Substitutions in an antibody Fv against a bacterial 2Fe-2S ferredoxin-type protein

The target was a bacterial 2Fe-2S ferredoxin-type domain-containing protein: MPQVHWIMSNGDRVSDDVNDGTNLMDAAQMNGIPGVAGECGGCLSCATCHVYVDEAWLAACPPMDEVENAMLDIVIAPRQSGSRLSCQLIASAVLDGIVLHVPD

The starting Fv, numbered sequentially along each chain: VH: EVQLVQSGAEVKKPGSSVKVSCKASGGSFSRYAVSWVRQAPGQGLEWMGGIVPILGLTNYAQKFQGRVTITADESTSTAYMELSSLRSEDTAVYYCARPTKDPDDNLIWGQGTLVTVSS VL: NFMLTQPHSVSESPGKTVTISCTRSSGDSNVPPGYWYQQRPGSAPTTVIYRFKERPSGVPDRFSGSIDSSSNSASLTISGLKTEDEADYYCQSRDYSKKLMVFGGGTKLTVL

Predicted structure:
Amino acid sequence: MPQVHWIMSNGDRVSDDVNDGTNLMDAAQMNGIPGVAGECGGCLSCATCHVYVDEAWLAACPPMDEVENAMLDIVIAPRQSGSRLSCQLIASAVLDGIVLHVPD
Amino acid sequence: EVQLVQSGAEVKKPGSSVKVSCKASGGSFSRYAVSWVRQAPGQGLEWMGGIVPILGLTNYAQKFQGRVTITADESTSTAYMELSSLRSEDTAVYYCARPTKDPDDNLIWGQGTLVTVSS
Amino acid sequence: NFMLTQPHSVSESPGKTVTISCTRSSGDSNVPPGYWYQQRPGSAPTTVIYRFKERPSGVPDRFSGSIDSSSNSASLTISGLKTEDEADYYCQSRDYSKKLMVFGGGTKLTVL
Repeated sequence: MPQVHWIMSNGDRVSDDVNDGTNLMDAAQMNGIPGVAGECGGCLSCATCHVYVDEAWLAACPPMDEVENAMLDIVIAPRQSGSRLSCQLIASAVLDGIVLHVPD
Repeated sequence: EVQLVQSGAEVKKPGSSVKVSCKASGGSFSRYAVSWVRQAPGQGLEWMGGIVPILGLTNYAQKFQGRVTITADESTSTAYMELSSLRSEDTAVYYCARPTKDPDDNLIWGQGTLVTVSS
Repeated sequence: NFMLTQPHSVSESPGKTVTISCTRSSGDSNVPPGYWYQQRPGSAPTTVIYRFKERPSGVPDRFSGSIDSSSNSASLTISGLKTEDEADYYCQSRDYSKKLMVFGGGTKLTVL
């Protein structure tokens, strides 16, 4: 089971072992991570699953598609080079140990 | 706080089109997805598609691809669903739904619009 | 696409507890459904559970949601059943890879 780490804006850390195939937005919601809401009506509409992927993990993430890229332009927190919608990140062996910073 | 008010009931003939409106009031409109969900008599809820108004980004269920067009007008805070080539099995109540404001991330629903397709 | 399977109907006496199941078929994700809606006759649906176990303001705490990732299922539990709980209940999930919303077939709850 891949391990996932969430670092909140206040520095608090939450870690969990996540089943393969679970998207990281759902994993955050199951762990009660504030600021990762994930209600998108099935179309990524509110961009509320925004996280900053730690620099060490950027290359392990799949490339974003045009829809994710467009949605990242309307997120509430500032877009940065590590910005992803965590619903597009799937727990797998490649992401085992991934570090996600939760926007303020 | 946010309310969704839909257009009134319609009676349509087979082969025609219907356009249902959904006006949002009491909150932000443009960044929240509006979904369209229908319910045939005695049946369950069926998602048809949705739109992100500020992006004009649409997704449609495969069953309706090619027959449904979902649009939004940000200036009037109104979403639209147009269904073409109507058949008797398209008789249903059509709902719009959207999330509440962040972070209270649940759906609110319009009152529903009955569309009856009869010859 | 995946499907969400619910029992067609359940019934139970006032004051008792009922559990409505919702099982996700195989697909791109093994995450159980996180959303539940109540629909009373003649009315639009309303949310009773979101984000797996959260209740909107105004939903009584006798409504609870739970998940079982090993069986890819979710459950809505209603304790202390009241006659006003008689309604149709729908689970809902999303297919994030295809950006779709998926509803369960619905469960009619009868309170006898």

Every structure and outcome here reflects a computed view of the interface, and nothing was measured in a lab.

1. VH D105I with VL L100I left predicted binding about the same. The aspartate had hydrogen-bonded to the backbone of target E39, whereas isoleucine only grazed target G38. VL position 100 remained marginal, brushing target C43 instead of G42. The hydrogen bond therefore seemed dispensable, and the starting Fv remained the working design.

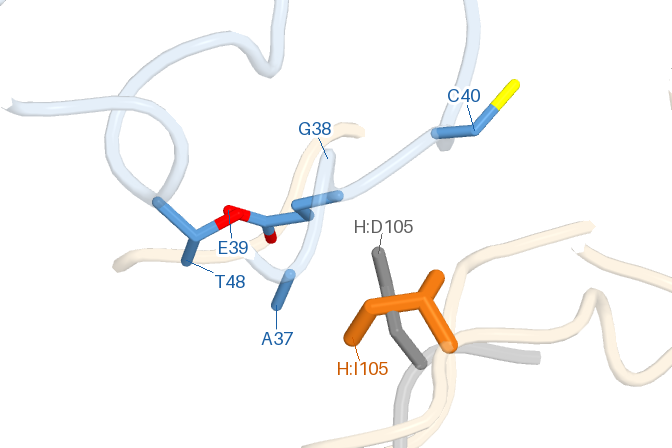
VH D105I, with the old side chain in gray, the new one in orange and target residues including G38 and E39 in blue. Throughout, dashed lines are the polar contacts of just the one model drawn; the text goes by what most predictions agree on, which may be fewer bonds.

2. VH D105K also made no appreciable difference in silico and was not kept. Lysine gave up the bond to target E39 and lay against target A37. Since acidic, hydrophobic and basic residues all fared alike here, the position probably contributed little.

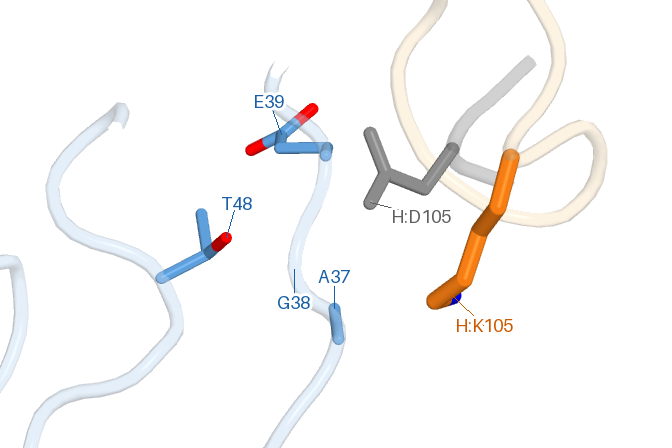
VH D105K beside target A37, G38 and E39.

3. The candidate with VL N30Y and VL F52H came out behind in the prediction. VL F52 had rested on target helix residues D26, Q29 and M30, while VL N30 had only skimmed target D20 and G21. The variant could not be placed reliably, so its contacts were unknown. A smaller, more polar ring may have covered the helix poorly, though the tyrosine could also have been responsible.

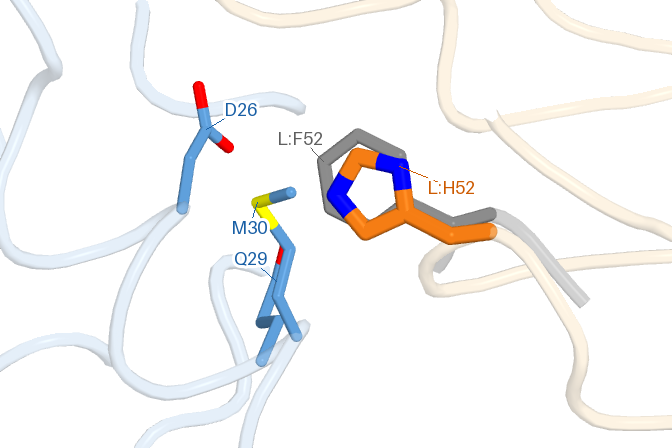
VL F52H with target D26, Q29 and M30.

4. With VH L57D and VL D28I, predicted binding was weaker. The leucine had contacted target V67, and the VL aspartate had sat at the fringe near target G21. No dependable binding geometry emerged. Putting a carboxylate against valine was a plausible cost, because a charge loses water there without gaining a partner, but neither substitution was tested alone.

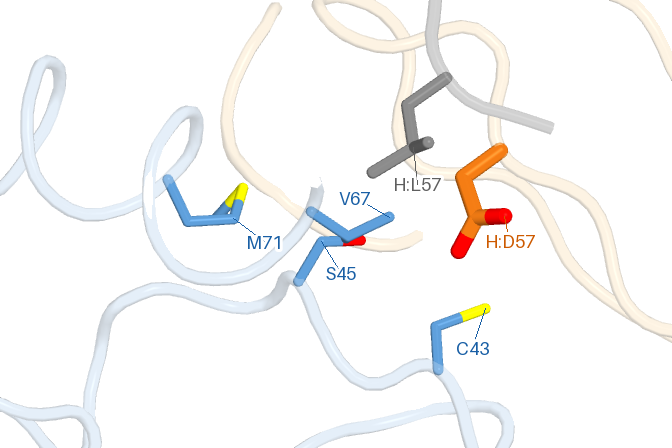
VH L57D near target V67 and M71.

5. VH A33S plus VH V52H underperformed in silico. The alanine had sat against target S45, and the valine had just reached target M71 and I74. Again the modelled complex was too uncertain to read. Both substitutions added polarity and bulk, which may have suited this largely nonpolar patch badly.

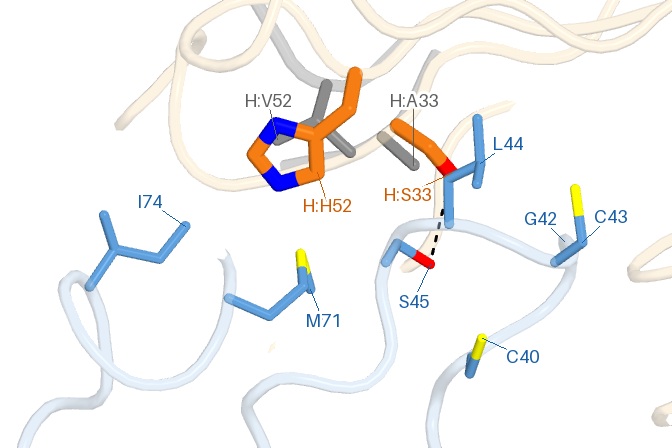
VH V52H and VH A33S among target L44, S45, M71 and I74.

6. VL R94N was predicted to stabilize the complex and entered the working design. Arginine had pressed against target loop residues G41 and G42. The shorter asparagine only brushed target G42 and C43, while VH V52 settled onto target M71. Taking a long, charged side chain away from this loop may have let the Fv seat better elsewhere.

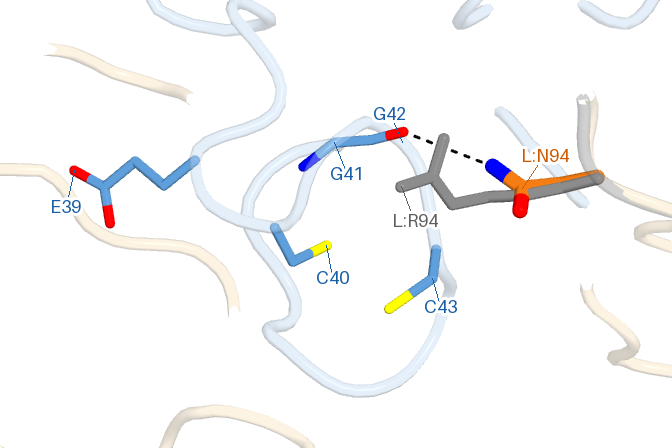
VL R94N at target G41, G42 and C43.

7. VH K101D together with VL K99Y came out ahead in the prediction, and both were carried forward. VL K99 had formed a salt bridge with target D65 and lain along target L44 and V67. Tyrosine hydrogen-bonded to target D65 and Q88 and packed against both, as well as V67. VH A33 and N59 also gained contact with target L44. A ring with a polar tip seemed well matched to this mixed surface. VH position 101 had no consistent contact either way, but an indirect contribution could not be excluded.

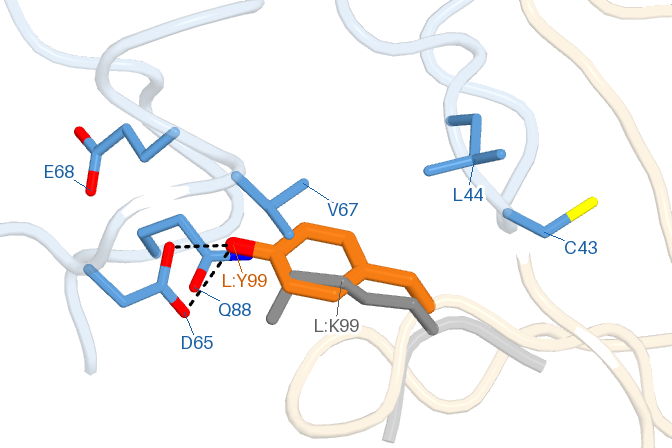
VL K99Y with target L44, D65, V67 and Q88.

8. VH L55F weakened predicted binding. Leucine had fitted against target helix residues A70, M71 and I74. Phenylalanine kept A70 and I74 but lost M71, and nearby VH L57 and N59 came away from target M71 and L44, respectively. The rigid ring apparently fitted less well and disturbed its neighbors, despite being hydrophobic too.

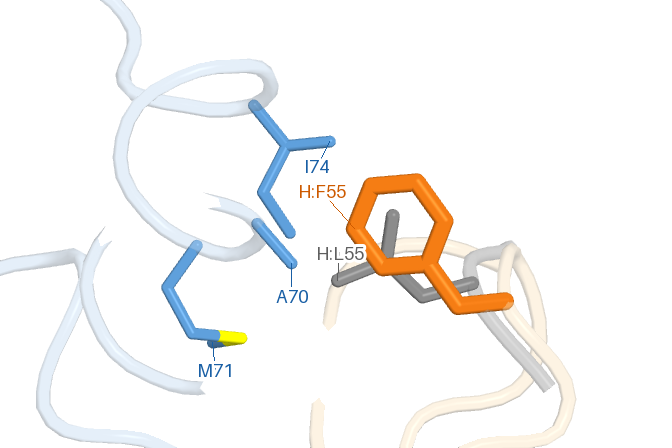
VH L55F against target A70, M71 and I74.

9. VL N30S finished level with the working design in the prediction and was not adopted. The asparagine, by now hydrogen-bonded to the backbone of target D20, gave way to a serine that scarcely reached target N19 and T22. VL Y96 picked up target C46. Either the peripheral bond was worth little or the new contact offset its loss.

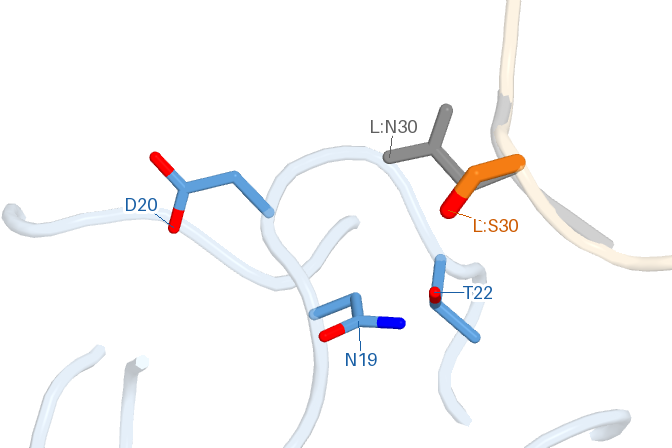
VL N30S near target N19, D20 and T22.

10. Combining VH L55F with VH L57I was predicted to destabilize the complex. Phenylalanine again missed target M71. VH L57 had spanned target L44, V67 and M71, whereas isoleucine, which branches closer to the backbone, made only glancing contact with target L44, V67 and A70. Because VH L55F had already fallen behind alone, any added cost of the isoleucine was unclear.

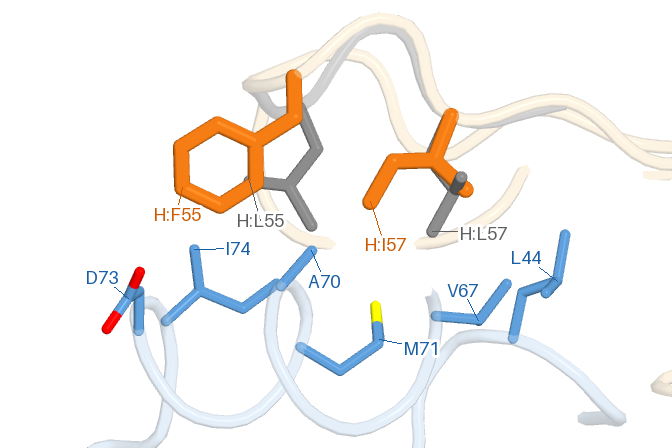
VH L55F and VH L57I with target L44, V67, A70, M71 and I74.

11. The candidate carrying VH L57Y and VL Y99I came out far behind in the prediction. Isoleucine could not replace the tyrosine's hydrogen bonds to target D65 and Q88, and it found no lasting contact. VH Y57 held target V67 but not L44 or M71. The Fv shifted on the target, with VH A33 losing target S45 and VH V52 and N59 losing target L44. Disturbing both positions together probably unseated this side of the interface.

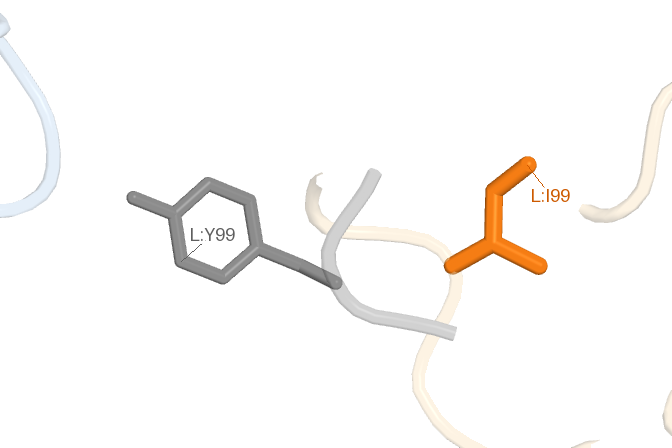
VL Y99I with the old binder laid onto the new pose and no target residue near enough to draw.

12. Predicted binding was weaker with VL Y96L and VL L100F. VL Y96 had contacted target N23, M25, C40, G42 and C87 and made a backbone hydrogen bond to target Q88. Leucine retained most of that packing but lost G42 and the bond, while VL F100 stayed marginal. VL N94 and M101 also lost contacts with the target loop. The missing tyrosine ring was the likelier cause, although this pair could not establish it.

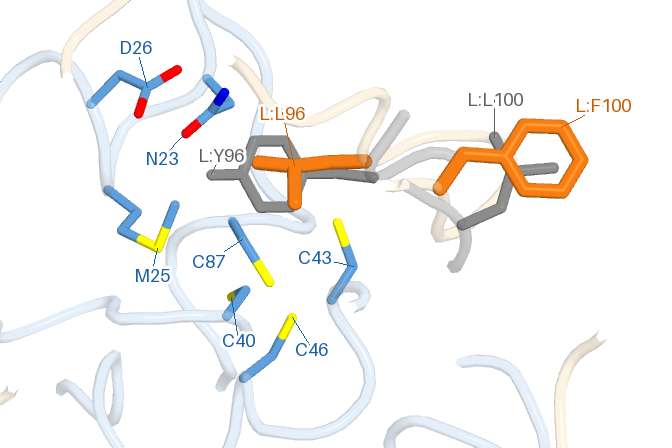
VL Y96L and VL L100F with target N23, M25, C40, C43 and C87.

13. VH V52W underperformed the working design in silico. Tryptophan kept the valine's contacts with target L44 and M71 and added target S45. However, VH L57 lost target M71, VH N59 lost target L44, and VL R51 lost target A37. The large indole seemed to gain its own contact at the expense of the surrounding fit.

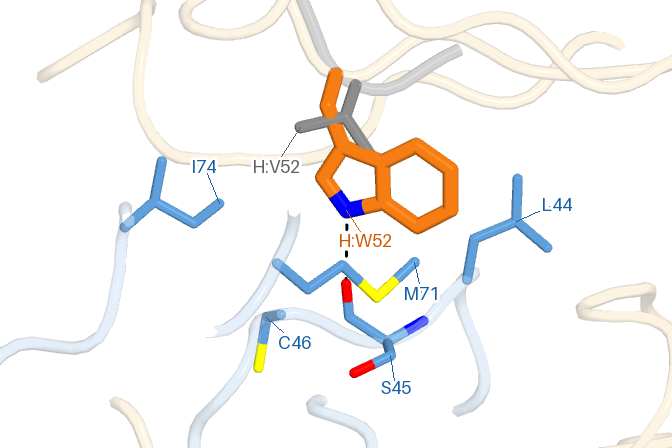
VH V52W beside target L44, S45 and M71.

14. VH Y32I with VH G50V gave stronger predicted binding, and both joined the working design. Glycine, having no side chain, had hardly reached target L44. Valine nestled against target C43 and L44, although VH N59 lost target L44 and VL Y96 lost target N23. VH position 32 made no persistent contact before or after. Filling a small hydrophobic gap was thus the simplest explanation, without proof that valine acted alone.

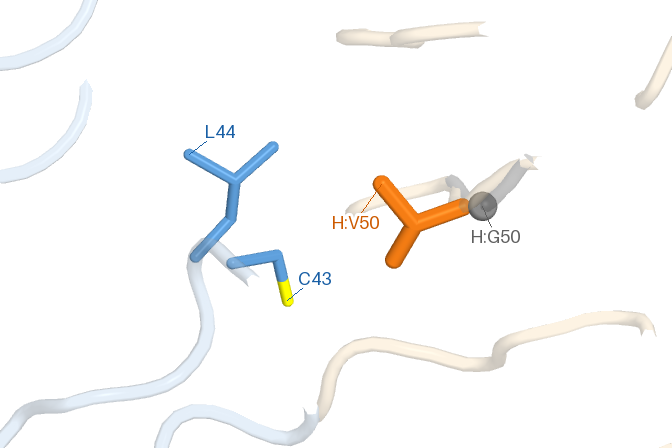
VH G50V next to target C43 and L44.

15. VH V52I and VL N94R together made predicted binding much weaker. Isoleucine kept target M71 but lost the valine's contact with target L44, and VH L57 slipped off target M71. The restored arginine touched target G42, as asparagine had, and added a salt bridge to target D26, which did not rescue the candidate. Excess bulk at either position would fit the earlier results.

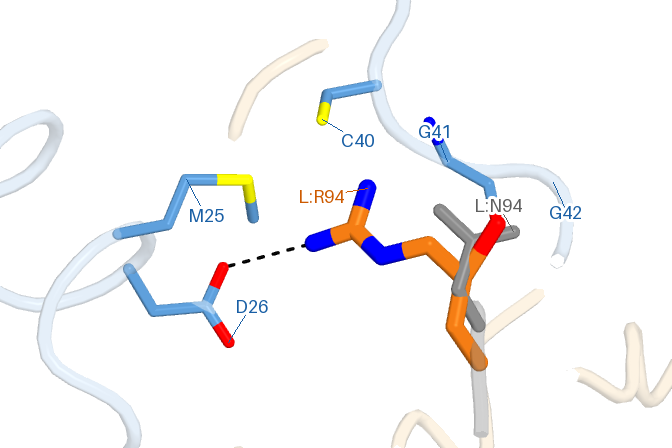
VL N94R with target D26, G41 and G42.

16. VL M101H was predicted to destabilize the complex. Methionine had lain over target G41 and G42. Histidine kept those contacts, added target C43 and hydrogen-bonded to the backbone of both glycines, so the contacts did not explain the result. One possibility was that burying a polar ring cost more than those bonds returned.

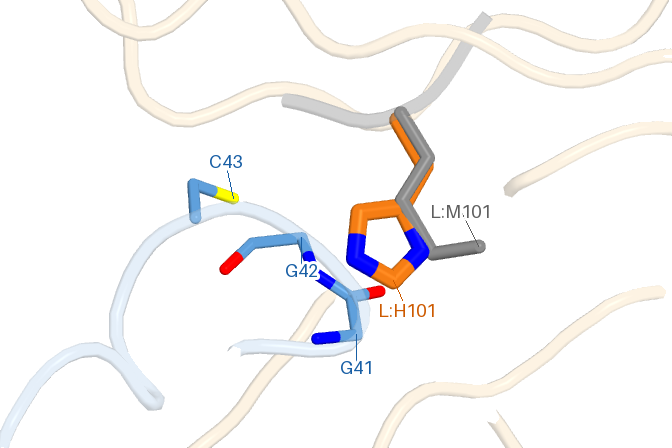
VL M101H at target G41, G42 and C43.

17. VH I32Y plus VH L57Q came out behind in the prediction. VH position 32 still had no regular partner on the target. Glutamine traded the leucine's close fit on target L44 and M71 for faint contact with L44 and V67, while VL Y35 gained a hydrogen bond to the backbone of target C40. Lost hydrophobic packing seemed the likely cost, though an indirect effect of the restored tyrosine remained possible.

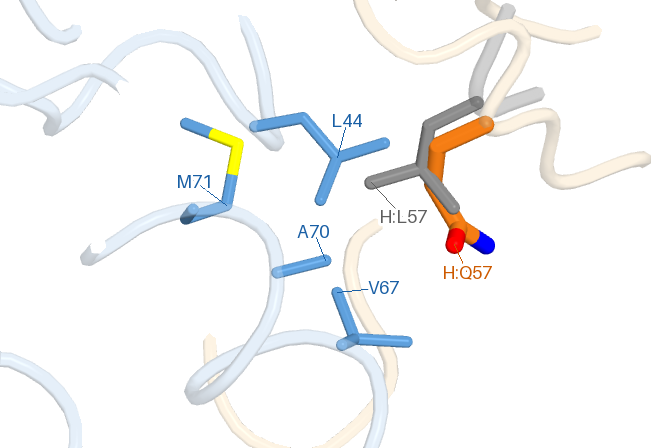
VH L57Q near target L44, V67 and M71.

18. VL Y99R performed about as well in silico as the working design, which was retained. Arginine lost target C43 but kept contact with target L44 and V67, formed a salt bridge with target D65 and hydrogen-bonded to target Q88. Tyrosine and arginine both linked D65 to Q88, as the original lysine had not, suggesting that this reach mattered more than aromaticity.

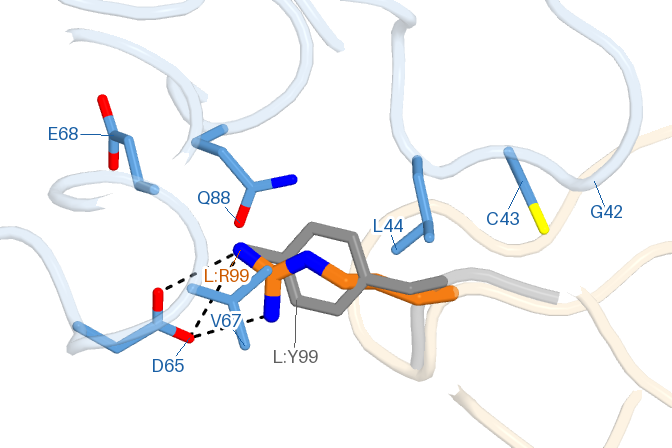
VL Y99R with target L44, D65, V67 and Q88.

The best design overall was candidate 14, carrying VH Y32I, G50V and K101D with VL R94N and K99Y. It came out far ahead of the start in the prediction, and its interface was modelled with moderate confidence.

Its sequence: VH: EVQLVQSGAEVKKPGSSVKVSCKASGGSFSRIAVSWVRQAPGQGLEWMGVIVPILGLTNYAQKFQGRVTITADESTSTAYMELSSLRSEDTAVYYCARPTDDPDDNLIWGQGTLVTVSS VL: NFMLTQPHSVSESPGKTVTISCTRSSGDSNVPPGYWYQQRPGSAPTTVIYRFKERPSGVPDRFSGSIDSSSNSASLTISGLKTEDEADYYCQSNDYSKYLMVFGGGTKLTVL

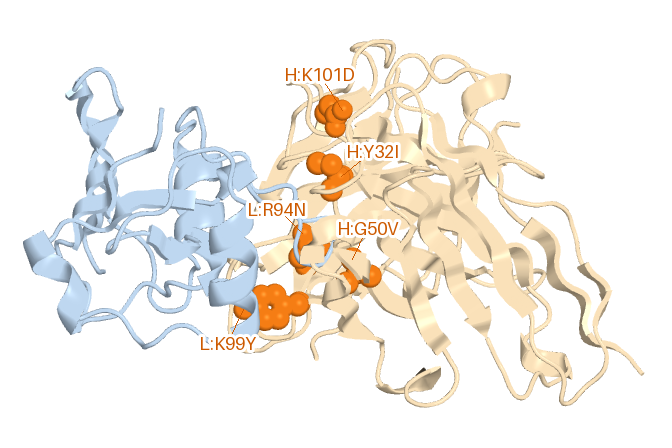
The whole final complex, with the target in pale blue, the Fv in pale orange and side chains that differ from the start as orange spheres.

Against target C43, L44, S45 and the helix bearing A70, M71 and I74, the predictions favored closely sized aliphatic side chains: VH A33, V50, V52, I54, L55 and L57. On the other target helix, VL V31, R51 and F52 covered the patch around D26, Q29 and M30. Candidates did best with tyrosine at VL 96, over target M25 and C87, and with tyrosine or arginine at VL 99, engaging both target D65 and Q88. Beside target G41 and G42, the preference was for a compact asparagine at VL 94 and a flexible, nonpolar methionine at VL 101. VH 105 was tolerant, and VL 30 accepted serine.

The predictions argued against large rings at VH 52 and 55, arginine at VL 94 and histidine at VL 101. With less certainty, because the substitutions came in pairs, they also disfavored polar residues in the VH hydrophobic patch, replacing VL F52 or Y96, and a short nonpolar residue at VL 99. Extra hydrogen bonds or salt bridges did not by themselves mean stronger predicted binding.